# Side-chain replacements in a minibinder against a Sphingomonas chaperone family protein

Our target was a ubiquinol-cytochrome C chaperone family protein from an unclassified Sphingomonas.

Target sequence: MTSLFARLRSGAPLSSAAYDPAVNIARSSHWYRAGEIPDTMDGRFAVLATVLALVTLRIEDGGDEYRTAAVTLTEAFITDMDAQMREQGFDATLGKQVRHLVGSLASRIDRWRRAMAGEGDWNDTVRRSLYRDDPVGDQALAHSAGECRALADRLAALDVDAVIAGRWS

Starting minibinder: DEEDEEDEAGNESEEDEEFRLFANRFHLILEAIRIIFLPRLPSKKAKEELMQEINQNQQEFDEYAEEHRQ

Backbone model:
Amino acid sequence: MTSLFARLRSGAPLSSAAYDPAVNIARSSHWYRAGEIPDTMDGRFAVLATVLALVTLRIEDGGDEYRTAAVTLTEAFITDMDAQMREQGFDATLGKQVRHLVGSLASRIDRWRRAMAGEGDWNDTVRRSLYRDDPVGDQALAHSAGECRALADRLAALDVDAVIAGRWS
Amino acid sequence: DEEDEEDEAGNESEEDEEFRLFANRFHLILEAIRIIFLPRLPSKKAKEELMQEINQNQQEFDEYAEEHRQ
């Protein structure tokens, strides 16, 4: 038995084998070119949080016994965001900024769960997750919507153990 | 008291800074569990079990924080 407190207290790195592949997908240039998402901190976060939402939902779909893996993925995200914010000199407001990002991830997971269940419009979910209040052209939206669908389908075709282990290819 | 939000004091010891960073990260992760994973559990029993786990982790942190102050 290893509680969150015990893991963090031990000094062991909080890591998830699924985190690096998620970051690599979010760094793909097509989001920011064909998808027209601004290549800014906010835009990069929107893409990463969307990818993480889809991965989290895939892990949850594998069954309740995989909850720890989904939590560990979120821990890796928080650790990485904390480190990046600190490197950029946001120490004074760090807790609020990372807390806001966690809430944004939570909101995305809920929205994507509904879309995956057929209870939300796919394109609207993509627009809100990647573009928020910014205008987006039809072709850019269609590009990103197709990429999100392809990612969701790819994750669904993998065994959950492969997803957790970062073997997505 | 685990949420000591002292200004960035230049005289903070390395141990105090490490504690502050640990505390912030610990509480952010607990918050993520509470808002992301807890509401999606399929049963009241599962939710109660996770809440107990959250509370136990908070208690472990509180004991650790008290030791740090000494």

Every structure and binding effect here came from computed models of the complex, and none was measured.

## The middle of the first helix

We began with Phe37His, in the binder's first helix, and the binder was predicted to be far tighter than the starting baseline. Phenylalanine had rested against target Thr56, Ala70, Val71 and Thr74. Histidine left Thr56, kept the other three and added a hydrogen bond to Thr74, which suggested that this partly polar site suited a ring with a polar edge. Elsewhere, binder Arg25 gained a salt bridge and binder Glu31 lost one. This design became the baseline.

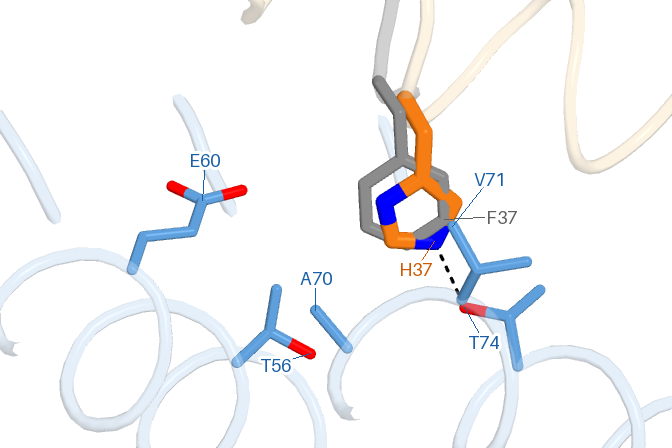
Phe37His near target Thr56, Ala70, Val71 and Thr74, with the old side chain gray, the new one orange and target residues blue. These views use one predicted model apiece and draw its polar contacts as dashes; a bond that most other predictions lack is treated as absent in the text.

Glu31Tyr, on the same helix, left the modelled binder about as potent at binding as the baseline. Glutamate had touched target Arg99, and tyrosine reached Val102 as well. The extra contact brought no clear benefit, so Glu31 stayed.

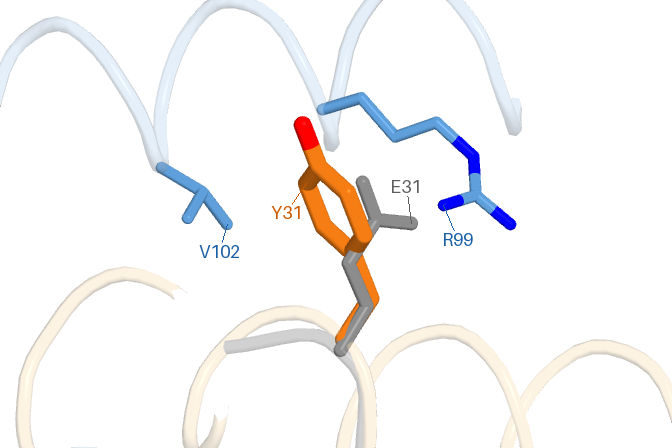
Glu31Tyr beside target Arg99 and Val102.

## Contacts from both helices

With Leu50Asp and Glu60Trp together in the second helix, predicted affinity was lower than the baseline's. Neither residue at position 50 made a lasting target contact. Tryptophan lay against target Ser3 and Phe5 but lacked glutamate's hydrogen bond to Ser3. The bulky ring or aspartate's poor fit to a helix could have been responsible, and neither was kept.

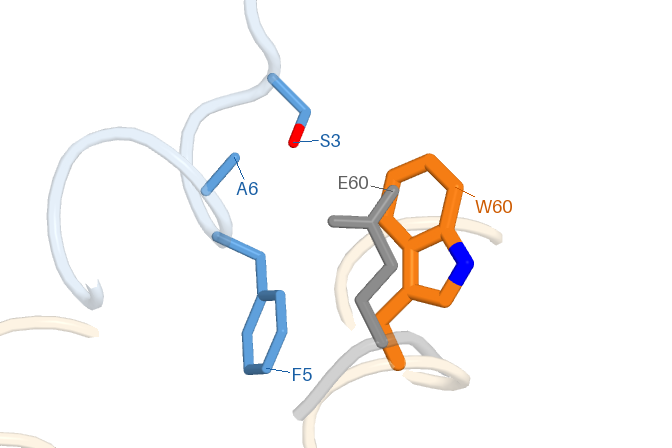
Glu60Trp beside target Ser3, Phe5 and Ala6.

His37Leu with Asn57Phe gave a binder expected to be far looser than the baseline. His37 had hydrogen-bonded to target Thr74, and Asn57, on the second helix, to the backbone of target Leu4 and Phe5. Neither new side chain could make such bonds, a plausible cause, but the binder could not be placed reliably enough to read its new contacts. The pair was dropped.

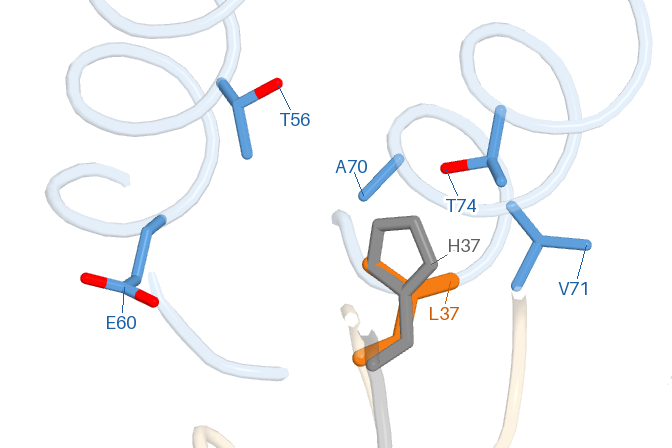
His37Leu with target Thr56, Ala70, Val71 and Thr74.

Arg25Leu, in the first helix, made binding more potent than the baseline's in the prediction. Arginine had touched target Leu8 and formed a salt bridge with Asp82, but it also sat near the target's positive Arg86. Leucine kept contact with Leu8 and Asp82 and added Ile78. Better hydrophobic packing and less repulsion probably outweighed the lost salt bridge, and Leu25 joined the baseline.

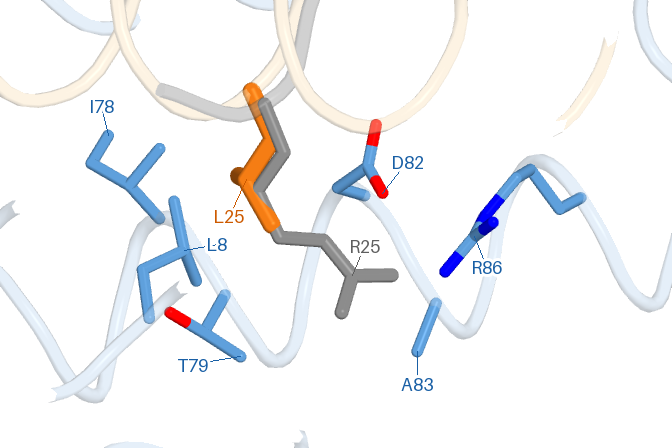
Arg25Leu among target Leu8, Ile78, Asp82 and Arg86.

For Leu28Met with Phe61Arg, one on each helix, computed affinity fell far below the baseline's. Leu28 had touched target Ile78, Val98 and Arg99, whereas methionine reached only Val98. Arg61 still met target Phe5, but put a charge where two aromatic rings had been in contact. Either change could have hurt, and both were discarded.

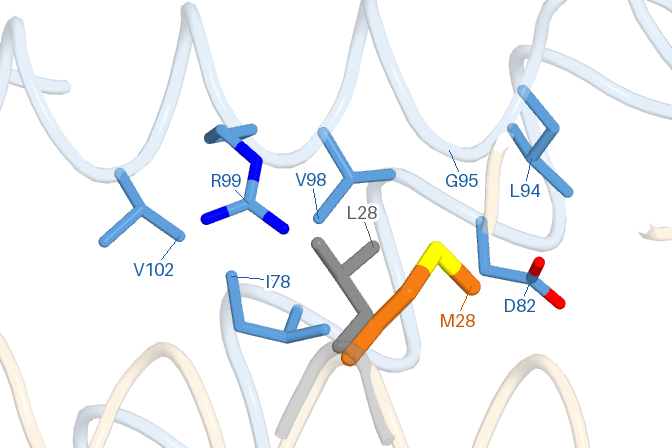
Leu28Met near target Ile78, Val98 and Arg99.

Glu31Ile with Glu60Leu was predicted to be on par with the baseline. Isoleucine only grazed target Arg99, while leucine stayed against target Phe5 without the hydrogen bond to Ser3. That bond therefore looked dispensable, making its loss a doubtful explanation for the earlier Leu50Asp and Glu60Trp result. The baseline was unchanged.

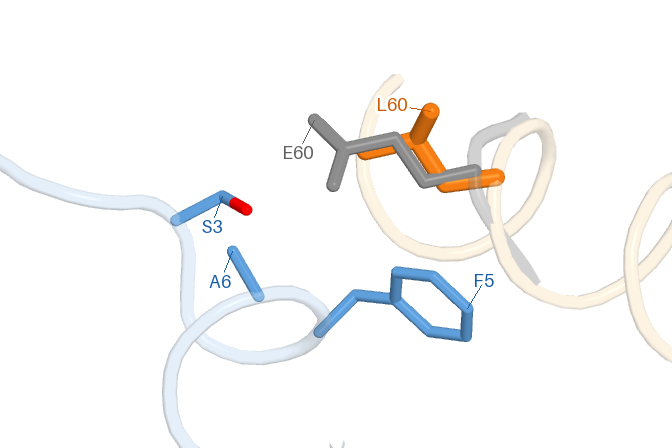
Glu60Leu beside target Ser3, Phe5 and Ala6.

## The first helix and the connecting loop

Leu28Ala with Pro42Lys made the modelled binder more potent at binding than the baseline. Alanine kept only target Val98 of leucine's partners, but along the helix binder Asn24, Ile35 and Ile36 gained contacts with target Gly95, Ala106 and Ile109, respectively, while a few others were lost. In the loop, proline had leaned on target Asp64, and Lys42 hydrogen-bonded to it through the backbone.

A smaller side chain may have let the helix settle differently, and removing proline freed a backbone NH to donate a bond. The credit could not be divided, and both replacements entered the baseline.

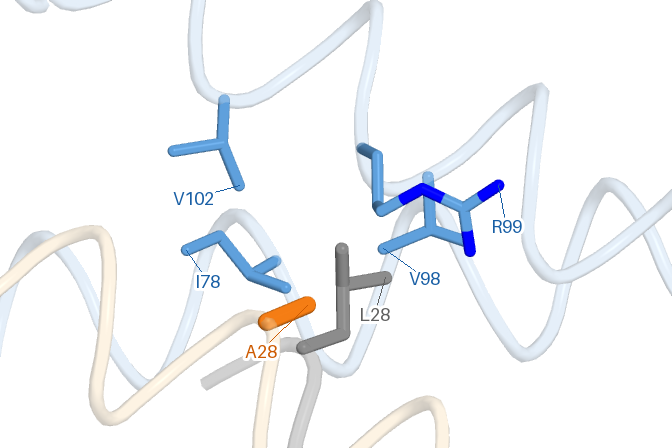
Leu28Ala near target Ile78, Val98, Arg99 and Val102.

Leu30Trp, in the first helix, lowered predicted affinity relative to this baseline. Leucine had hardly reached target Leu4. Tryptophan pressed against it, while binder Asn57 lost its own packing there. Perhaps the large ring crowded a useful neighbour, and it was not kept.

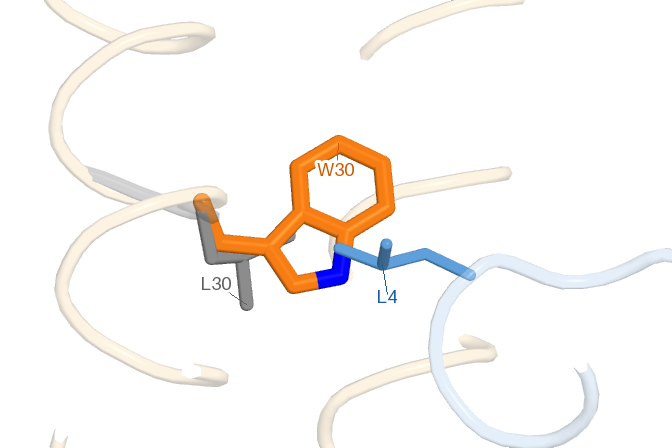
Leu30Trp beside target Leu4.

Arg40Glu, at the end of that helix, was expected to bind about as tightly as the baseline. Arginine had formed a salt bridge with target Glu60 while lying near the positive Arg113. Glutamate paired with Arg113 instead, but lay near the target's negative Glu60 and Asp110. Each charge apparently met a mix of attraction and repulsion, and Arg40 remained.

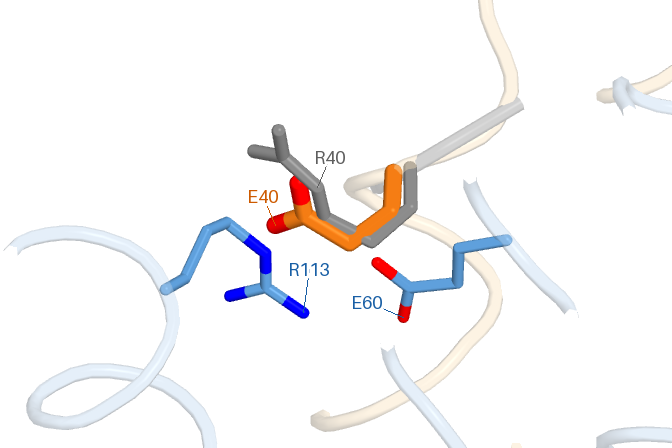
Arg40Glu with target Glu60 and Arg113.

Leu21Tyr, earlier in the helix, left computed binding potency close to the baseline's. Leucine had rested on target Arg86, and tyrosine added Leu94. Binder Glu18 gained a salt bridge to Arg86, but binder Leu25 lost contact with target Ile78. The changes may have cancelled, and Leu21 stayed.

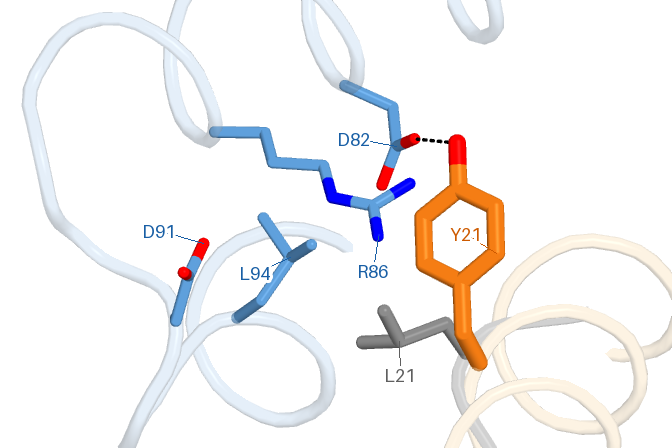
Leu21Tyr near target Asp82, Arg86, Asp91 and Leu94.

With Leu30Met, predicted affinity was similar to the baseline's. Like tryptophan, methionine made fuller contact with target Leu4 than leucine had, but this flexible chain left binder Asn57's packing intact. More contact with Leu4 from here seemed to offer little, and the baseline stood.

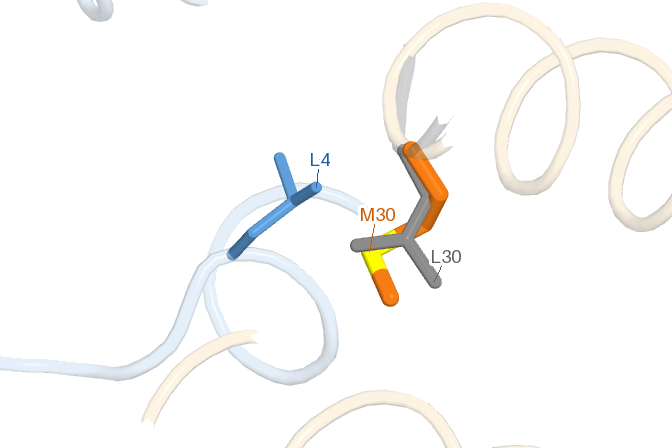
Leu30Met beside target Leu4.

Ile33Pro gave a binder predicted to be far looser than the baseline. Isoleucine had sat against target Val71, whereas proline held no consistent contact. The binder shifted, and its Phe22 and Phe26 lost target Arg9 and Phe5, respectively. Proline cannot donate a helical backbone hydrogen bond, so it probably distorted the main binding helix. It was dropped.

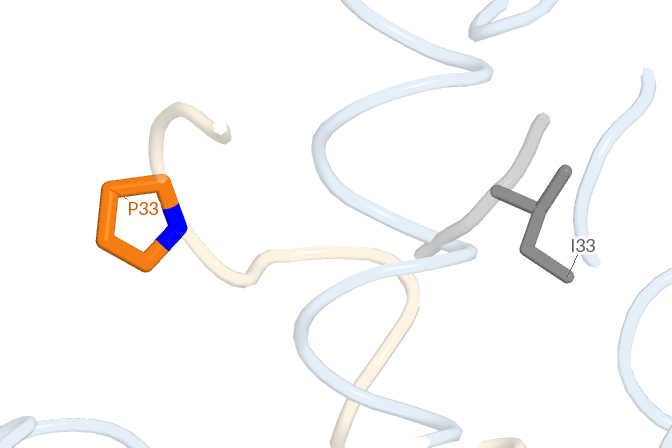
Ile33Pro, with the old binder laid onto the new pose and no target residue near enough to draw.

Leu21Glu left the binder about as potent as the baseline in modelled binding. Glutamate only brushed target Arg86, where leucine had packed, and formed no salt bridge despite the opposite charges. Taken with the tyrosine design, this suggested a tolerant position. Leucine again stayed.

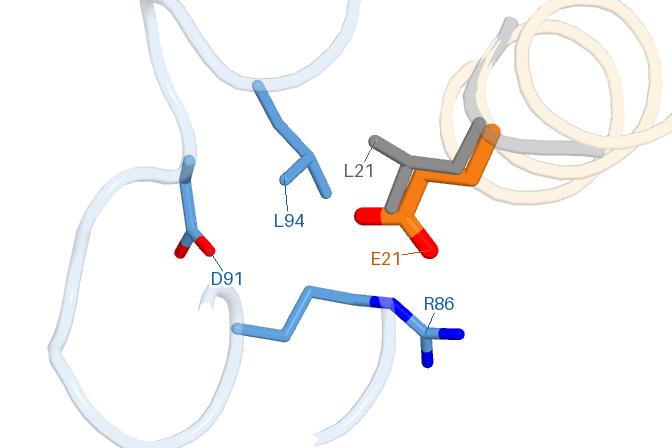
Leu21Glu near target Arg86, Asp91 and Leu94.

## Across the two-helix face

For His37Ser with Asn57Leu, computed affinity was far lower than the baseline's. Serine scarcely reached target Val71 and lost histidine's contact with Ala70 and its bond to Thr74. Leucine lay against target Leu4 and Phe5 without asparagine's bonds to their backbone. This again pointed to the polar contacts, although it could not tell us which position mattered more. Neither replacement was kept.

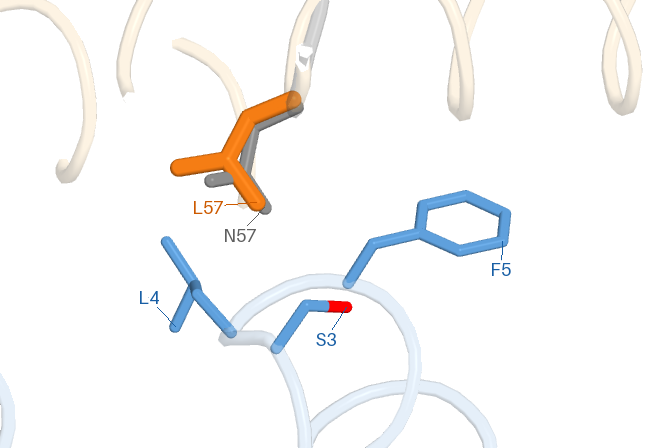
Asn57Leu beside target Ser3, Leu4 and Phe5.

Ala28Leu with Leu50Phe was predicted to bind more loosely than the baseline. Leu28 added target Arg99 to alanine's Val98 contact, and Phe50 added target Val71 to leucine's Arg67 contact. However, binder Asn24, Leu25 and Ile35 lost target Gly95, Ile78 and Ala106, respectively. The Gly95 and Ala106 contacts had arrived with Ala28, so bulk at 28 may have held the helix away, though Phe50 could also have contributed. The pair was set aside.

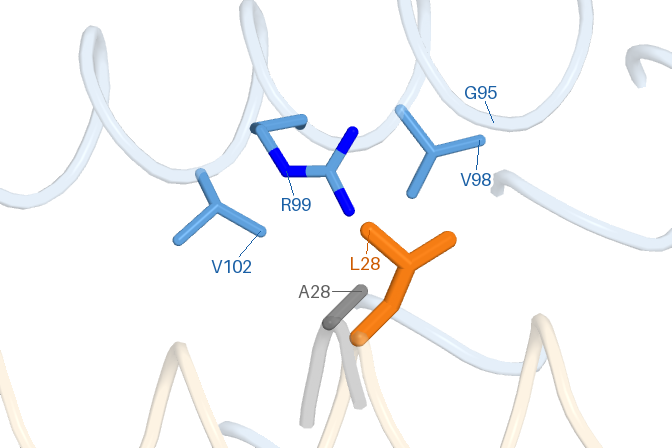
Ala28Leu near target Gly95, Val98, Arg99 and Val102.

## The whole interface

The best design overall carried Arg25Leu, Leu28Ala, Phe37His and Pro42Lys, and was predicted to bind far better than the start.

Final sequence: DEEDEEDEAGNESEEDEEFRLFANLFHAILEAIRIIHLPRLKSKKAKEELMQEINQNQQEFDEYAEEHRQ

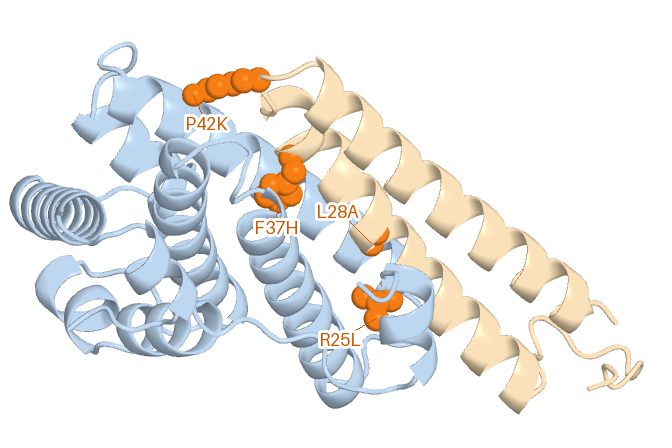
The final complex, with the target pale blue, the binder pale orange and the side chains that differ from the start as orange spheres.

So what did this target want from a binder? The predictions favored an unbroken first helix with a largely hydrophobic face. Binder Phe22 and Phe26 covered target Phe5 and Leu8, Leu25 and Ile29 met target Ile78, Ile33 met target Val71, and Ile36 lay against target Leu105, Ala106 and Ile109. Leucine was preferred to arginine at 25. From the second helix, the rings of Phe61 and Tyr64 also met target Phe5.

They also favored well-placed hydrogen bonds, most clearly from histidine at 37 to target Thr74. On the evidence of paired replacements only, they favored asparagine at 57 for the target's backbone, a small residue at 28, and a loop backbone at 42 free to bond with target Asp64.

Binder positions 21, 31 and 40 tolerated the alternatives tried without a clear gain. The predictions argued against proline at 33, tryptophan at 30 and removing the polar contacts at 37 and 57 together, and in these designs a larger side chain that touched more of the target was no guarantee of tighter predicted binding.